Mutating a nanobody against very short patch repair endonuclease

A tryptophan at the start of a short strand is the landmark of this site on very short patch repair endonuclease, a DNA repair enzyme from Actinomycetota. Helices bearing charged and aliphatic side chains lie around it.

Target sequence: MRRNRCRDTAAELAVRRELHRRGYRFLVDATPAGTNRRRRADVVLRGPRIALFVDGCFWHSCPEHLHLPRANADWWRAKLASVVARDRDTDRHLLEHGWWPTRAWEHEDPADVVDDVAVAVRLRRILAALA

Starting nanobody: QVQLQESGGGLVQPGGSLRLSCAASGFTIYDYSMSWVRQAPGEGREWVSSIPPMRDRTYYADSVKGRFTIARDNVKNTLYLLMDSLKSDDTAVYYCAKGNGVGGGRGDIDYWGQGTQVTVSS

Computed backbone of the complex, before any changes:
């Protein structure tokens, strides 16, 4: 049986390796504490309360790379729309429970993704000081 | 109804700092590209900084890189611009701008705030 997410898996691993190299501590494929257990994130940073998702461009409707299959286009359009709706619902749920969702695309350089995680950590610290 | 309300401008000496805020209502800022744009007296509008939907990836004009920080508080639905090491050339009215993110694509700016004045003088 062929795995549907081989490319997405490689992207997740590359991001995890970069996080590890930079000294971040994180959980993999985990439910952020205090949230619905069905809302698993690819990476969870507990300290700054950040939930990272590494999204495949096809399944998560990347605006730069989305290409609908020609066959059954209406079915694929509806299927992909349901994934986008679930992503947005997940993100709102996380925000409501004090977690910051962050989404990176599979095509992105892992170093750039982790630079953005560092930015998110800094922004959470800044916003906490403004409270 | 979409509204953007900027605040936090004022008079500051060169080298000083300011924090601009943009309270948004009628939409969720997490879902759209959000930008800061400024207009100096007698000049056209100049893009300053942007943050895309669903991501804390930040973009800056070369003139402000390293000095300004855009931040998005998705809980308070508020966009910020933290300005450090201010120069006289930063004097301008600063506008918060909402991009058109409907359908997940990048789009033109479709809503603007009224602006907040930043004046940097000795």
């Amino acid at each position: 049986m062929r795995r549907n997410r081989c490319r997405d898996t490689a992207a997740e691993l590359a991001v995890r390796r970069e996080l590890h190299r930079r000294g971040y501590r994180f959980l993999v494929d985990a439910t952020p504490a205090g949230t619905n257990r069905r809302r698993r994130a690819d990476v969870v940073l507990r300290g700054p309360r950040i939930a990272l998702f590494v999204d495949g461009c096809f399944w998560h409707s990347c605006p730069e790379h989305l290409h609908l299959p020609r066959a059954n286009a209406d079915w694929w359009r509806a299927k992909l729309a349901s994934v986008v709706a679930r992503d947005r619902d997940t993100d709102r749920h996380l925000l409501e429970h004090g977690w910051w969702p962050t989404r990176a695309w599979e095509h992105e350089d892992p170093a750039d993704v982790v630079d953005d995680v560092a930015v998110a950590v800094r922004l959470r610290r800044i916003l906490a000081a403004l409270a | 109804q979409v509204q953007l309300q900027e605040s936090g401008g004022g008079l500051v000496q060169p080298g000083g700092s300011l924090r601009l805020s943009c309270a948004a209502s009628g939409f969720t800022i997490y879902d759209y590209s959000m930008s800061w744009v400024r207009q100096a007296p007698g000049e056209g509008r100049e893009w300053v900084s942007s943050i895309p939907p669903m991501r804390d990836r930040t973009y800056y004009a070369d003139s402000v890189k390293g000095r300004f920080t855009i931040a998005r508080d998705n809980v308070k639905n508020t966009l910020y611009l933290l300005m450090d090491s201010l120069k006289s050339d930063d004097t301008a009215v600063y506008y918060c701008a909402k991009g058109n993110g409907v359908g997940g694509g990048r789009g033109d700016i479709d809503y603007w705030g009224q602006g907040t004045q930043v004046t940097v003088s000795s």

Residues are numbered sequentially along each chain, not by an antibody scheme. Every structure and outcome here came from computational prediction, and nothing was measured in a lab.

At the start, that tryptophan, Trp100, lay against Asp56 in the binder's CDR2. The same loop reached target Arg103, Glu108 and Asp116, while CDR1 met the helix bearing Asp91 and the framework rested on target Ile126, Leu127 and Leu130. Each round mutated the best design so far, called the baseline.

Round 1 changed Asp31 to Lys in CDR1, with Arg55 to Gly and Thr58 to Ile in CDR2. The variant was predicted to associate far less readily than the baseline, and no reliable pose emerged. Arg55 had formed salt bridges with target Glu108 and Asp116 and a hydrogen bond to the Arg103 backbone. Losing these was a plausible cause, though the mutations were not separated.

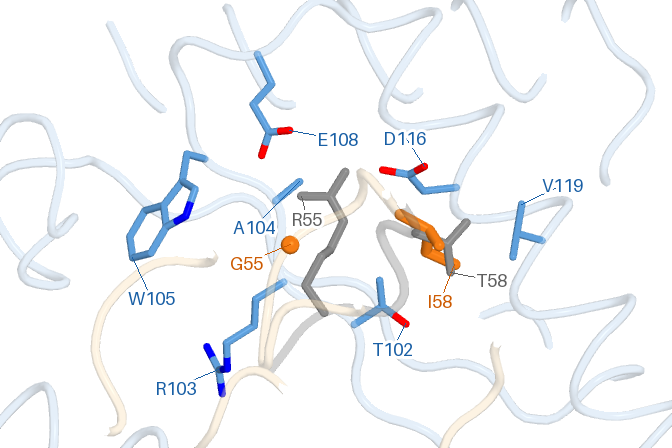
Arg55 to Gly and Thr58 to Ile on the earlier pose, with old side chains gray, new ones orange, and target residues including Glu108, Asp116 and Val119 blue. Here and below, any dashes link polar atoms that lie close in one sampled model; a bond that most other predictions lack is treated as absent in the text.

Round 2 tried Asp31 to Glu, which left the predicted interaction about the same. Aspartate had grazed target Arg88, whereas the longer glutamate reached a salt bridge with Arg92. The cost of shedding water may have offset the new pairing, and the mutation was not kept.

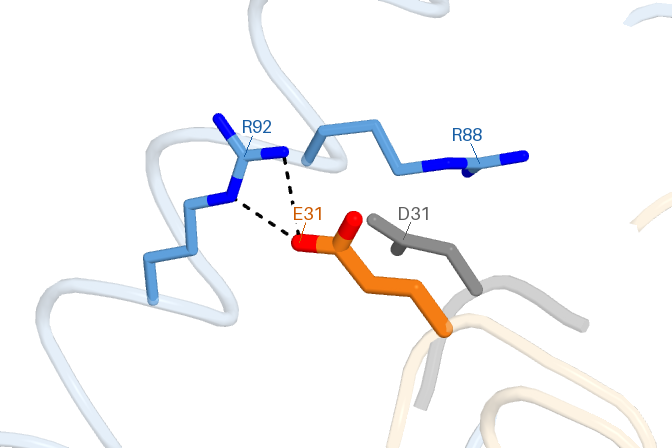
Asp31 to Glu beside target Arg88 and Arg92.

Round 3 combined Asp31 to Glu with Met54 to Arg in CDR2 and Val102 to Glu in CDR3, and was expected to leave the nanobody better able to bind. Glu31 again paired with target Arg92, and Glu102 paired with Arg88 where valine had made no lasting contact. Arg54 kept methionine's backbone hydrogen bond to target Arg103 and added a salt bridge to Asp91, despite lying near the like-charged Arg88. Matching this helix's charges probably helped, and all three mutations were carried forward.

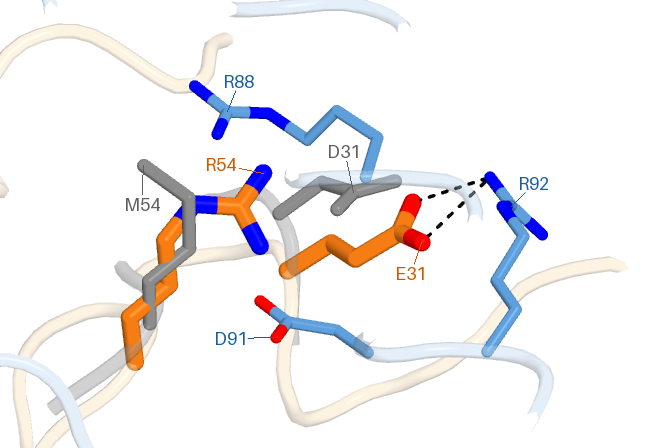
Met54 to Arg and Asp31 to Glu with target Arg88, Asp91 and Arg92.

Round 4 changed Arg54 to Tyr, Asp56 to Leu and Arg57 to Tyr, all in CDR2, giving a variant modelled to associate far less readily. The tyrosines still touched the target but gave up the arginines' salt bridges to Asp91, Glu108 and Asp116. Leu56 lost aspartate's hydrogen bond to target Trp100, and binder Arg55 lost its bridge to Asp116. Nonpolar contact seemed a poor substitute for this polar network.

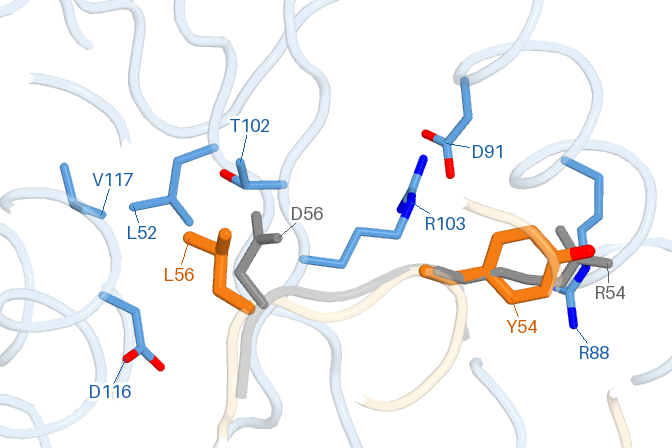
Asp56 to Leu and Arg54 to Tyr near target Arg88, Thr102 and Asp116, with the old binder laid onto the new pose.

Round 5 brought Tyr30 to Gly in CDR1, Arg55 to Gly and Glu102 to Asp. The thing to know about this set is that it greatly weakened the predicted interaction, leaving no dependable pose. Tyr30 had hydrogen-bonded to target Asp91 and rested against Leu95 and Pro101. The glycines removed that ring and Arg55's charge, while aspartate shortened the reach toward target Arg88. Any of these could have contributed.

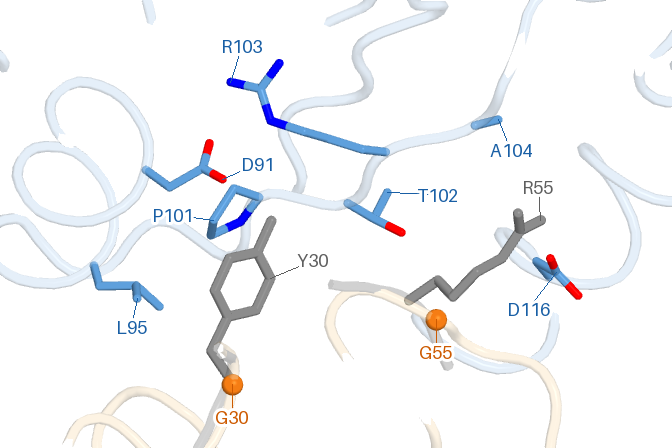
Tyr30 to Gly and Arg55 to Gly on the earlier pose, near target Asp91, Leu95, Pro101 and Asp116.

Round 6, with Arg55 to Thr, Arg57 to Leu and Glu102 to Tyr, was computed to leave the nanobody far less able to bind. It could not be placed with confidence. All three original side chains had formed salt bridges, the arginines with target Glu108 and Asp116 and the glutamate with Arg88, so lost charge pairing was the likely explanation.

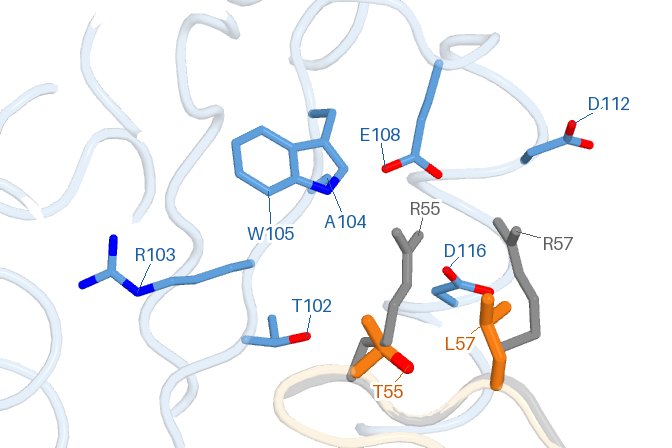
Arg57 to Leu and Arg55 to Thr on the earlier pose, near target Glu108, Asp112 and Asp116.

Round 7 changed only Thr58 to Leu, and the variant was predicted to associate more readily. Threonine had held no steady contact, but leucine settled against target Val119 and Leu123, while binder Arg54 eased away from Arg88. Covering this hydrophobic stretch of helix probably supplied the gain, and Leu58 joined the baseline.

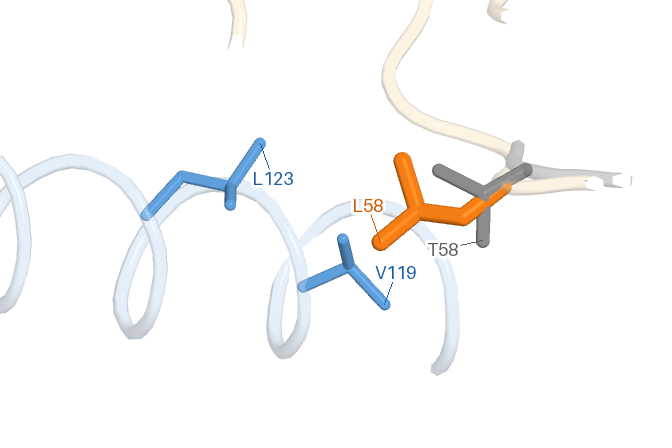
Thr58 to Leu with target Val119 and Leu123.

Round 8 made one mutation in each CDR: Thr28 to Ile, Pro52 to Asn and Asn100 to Lys. Together they strengthened the modelled interaction. Thr28 had brushed target Leu95, whereas Ile28 lay against Arg92. Binder positions 52 and 100 made no stable contact before or after, though Arg55 recovered its hydrogen bond to the target Arg103 backbone. Either new packing or altered loop shape could have been responsible, and all three were kept.

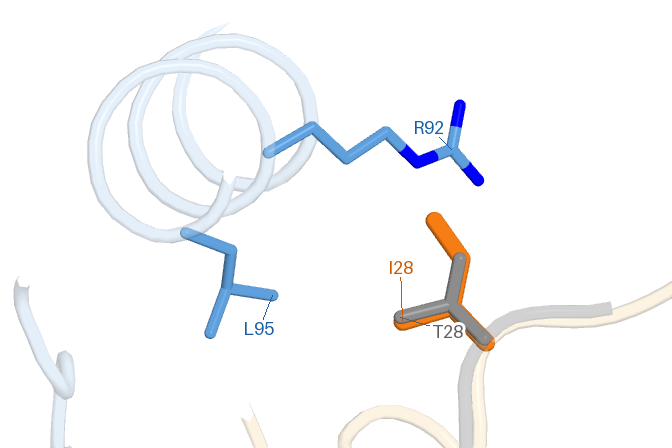
Thr28 to Ile beside target Arg92 and Leu95.

Round 9 reverted Arg54 to Met, which was expected to leave the nanobody less able to bind. Methionine retained the backbone bond to target Arg103 and lay against Arg88 and Arg103, even removing a close approach of like charges. These contacts did not explain the decline. Arginine may have retained some attraction to target Asp91, although their earlier salt bridge was no longer evident. Arg54 stayed.

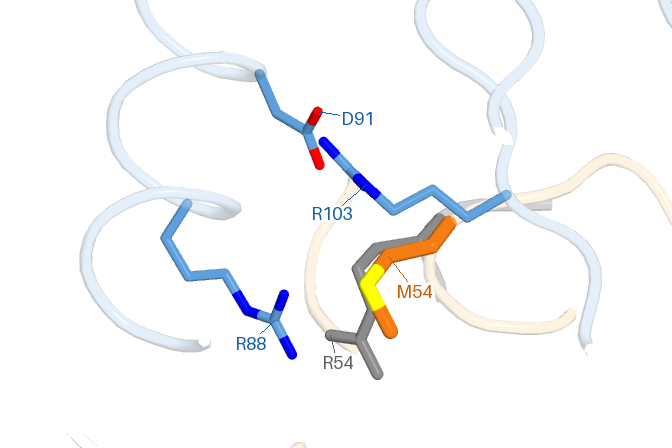
Arg54 to Met with target Arg88, Asp91 and Arg103.

Round 10 changed Tyr30 to Leu, Arg54 to Tyr and Leu58 to Phe, and the variant was computed to associate far less readily. Leu30 lost the hydrogen bond to target Asp91 and only skimmed the surface that tyrosine had covered. Tyr54 met target Arg88, and Phe58 met Asp116 and Val119, but binder Arg55 lost its bonds to Glu108 and the Arg103 backbone. Both CDR1 and CDR2 appeared to have been disturbed.

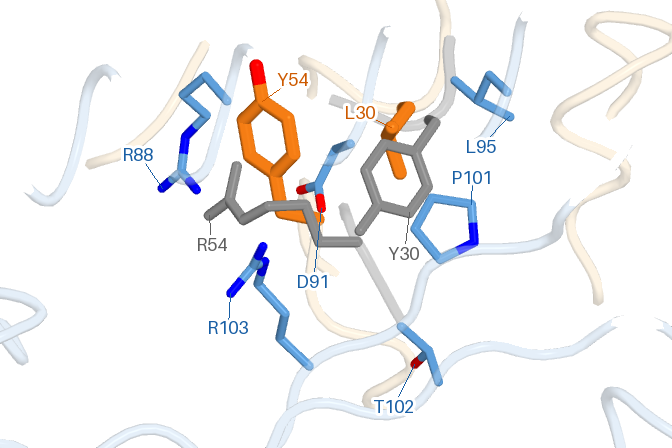
Arg54 to Tyr and Tyr30 to Leu near target Arg88, Asp91, Leu95 and Pro101.

Round 11 introduced Glu31 to Asp, Arg54 to Gly and Arg55 to Gly, which sharply weakened the predicted interaction and gave no trustworthy pose. The set shortened the partner of target Arg92 and removed a partner of Glu108 and Asp116. Adjacent glycines may also have loosened the backbone that paired with target Arg103.

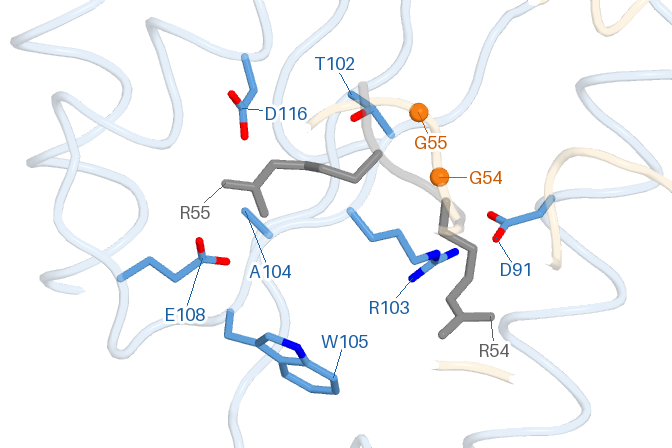
Arg55 to Gly and Arg54 to Gly on the earlier pose, near target Asp91, Arg103, Glu108 and Asp116.

Round 12 tested Arg55 to Ser alone, and was modelled to leave the nanobody far less able to bind. Arginine had bonded to the target Arg103 backbone, lain against Ala104 and bridged Glu108 and Asp116. The short, neutral serine merely brushed Thr102 and Arg103. This isolated a large contribution from Arg55, probably owed to both reach and charge.

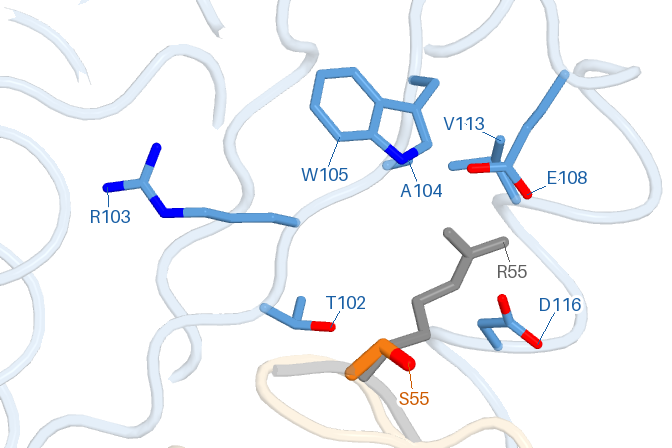
Arg55 to Ser with target Arg103, Ala104, Glu108 and Asp116.

Round 13 changed Ile28 to Tyr, and the variant was predicted to associate about as readily as the baseline. Tyrosine kept the contact with target Arg92, extended to Leu95 and hydrogen-bonded to Glu96, but binder Glu102 lost its salt bridge to Arg88. The gains and loss may have cancelled, and Ile28 remained.

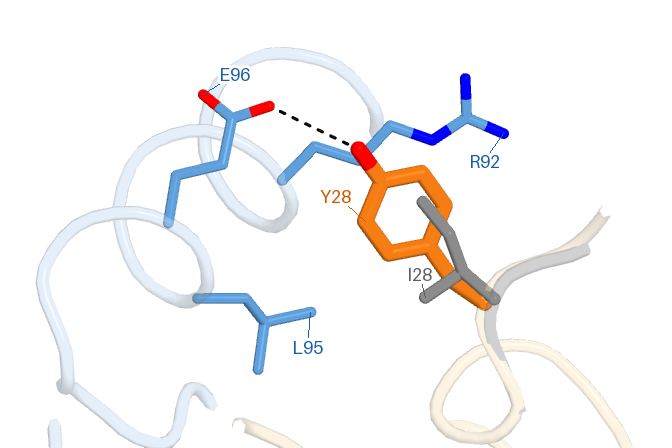
Ile28 to Tyr beside target Arg92, Leu95 and Glu96.

Round 14 combined Ile28 to Thr, Glu31 to Asp and Arg55 to Ser. The upshot was a weaker computed interaction. Both CDR1 positions let go of target Arg92, and serine again lacked arginine's salt bridges. The drop was milder than with Ser55 alone. Binder Asp56 regained target Trp100 and binder Tyr30 bonded to the Pro101 backbone, but whether these explained the difference was unclear.

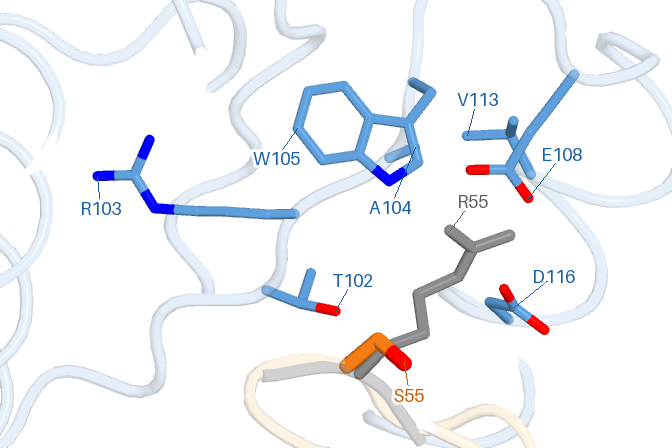
Arg55 to Ser near target Thr102, Arg103, Glu108 and Asp116.

Round 15 tested Asp56 to Leu alone, and was expected to leave the nanobody far less able to bind. Aspartate had sat against target Val119, Ala120 and Leu123. Leucine kept Ala120 but otherwise shifted to Thr102 and Asp116. Despite the hydrophobic neighbours, the position may have needed a compact polar residue to seat the loop, though the contacts did not settle this.

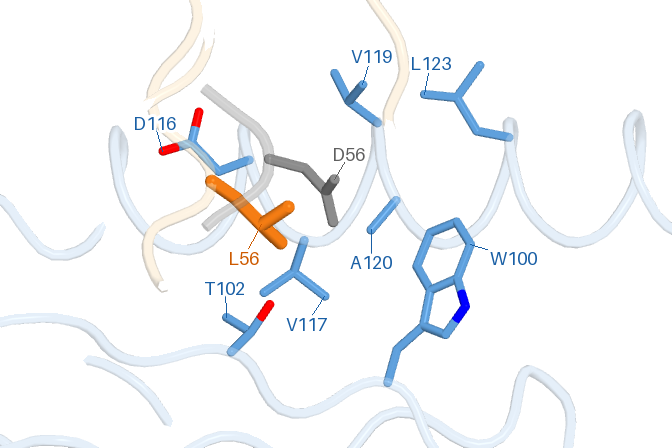
Asp56 to Leu among target Thr102, Asp116, Val119, Ala120 and Leu123.

Round 16 changed Arg55 to Phe, giving a variant modelled to associate far less readily. The ring leaned on target Arg103 but replaced neither the backbone hydrogen bond nor the salt bridges to Glu108 and Asp116. Bulk apparently could not stand in for arginine's charged, hydrogen-bonding tip.

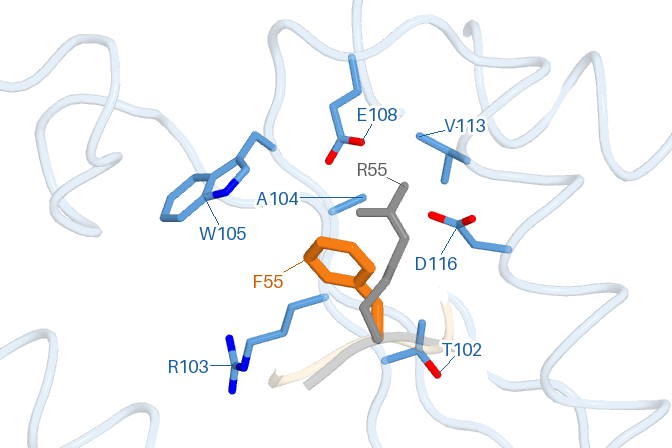
Arg55 to Phe with target Arg103, Glu108 and Asp116.

Round 17 brought Arg54 to Lys, Leu58 to Tyr and Glu102 to Gln, which greatly weakened the predicted interaction. Lys54 kept the backbone bond to target Arg103 and Tyr58 still touched Val119, but neutral Gln102 lost the salt bridge to Arg88. Binder Val75 also left target Gly98. The lost bridge was the clearest chemical change, although no single mutation could be blamed.

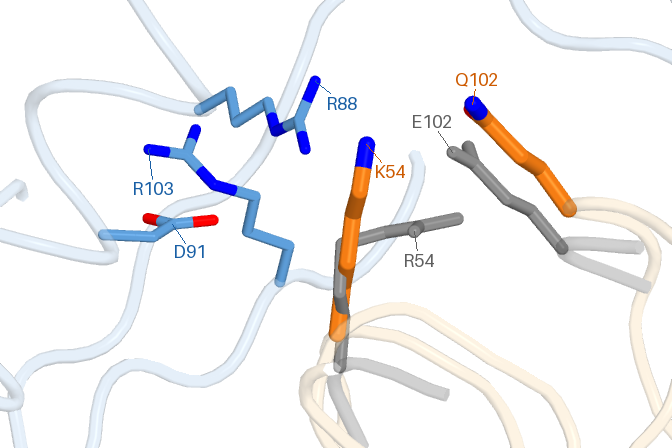
Arg54 to Lys and Glu102 to Gln near target Arg88, Asp91 and Arg103.

The best design overall came from round 8 and was predicted to bind far better than the start, with a confidently modelled interface. It carried Thr28 to Ile, Asp31 to Glu, Pro52 to Asn, Met54 to Arg, Thr58 to Leu, Asn100 to Lys and Val102 to Glu.

Final nanobody: QVQLQESGGGLVQPGGSLRLSCAASGFIIYEYSMSWVRQAPGEGREWVSSINPRRDRLYYADSVKGRFTIARDNVKNTLYLLMDSLKSDDTAVYYCAKGKGEGGGRGDIDYWGQGTQVTVSS

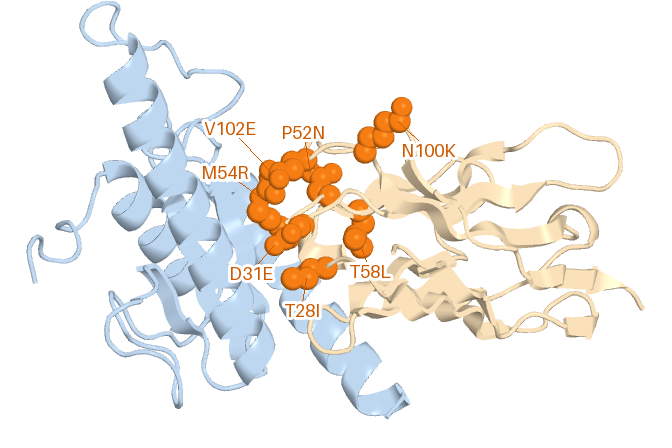
The whole final complex, with the target pale blue, the binder pale orange and side chains that differ from the start as orange spheres.

The predictions favored a binder anchored through CDR2, with Arg55 reaching target Glu108 and Asp116, arginine over methionine at 54, aspartate over leucine at 56, and leucine at 58 against target Val119. With less certainty, because the evidence came from combined mutations, they favored Tyr30 against target Asp91 and Leu95, Arg57 beside Asp116, and Glu102 facing Arg88. Binder positions 28 and 31, near target Arg92, were more forgiving, accepting isoleucine or tyrosine at the first and either acid at the second. The changes to avoid were those that traded CDR2's charged side chains for small neutral or hydrophobic ones, above all at Arg55.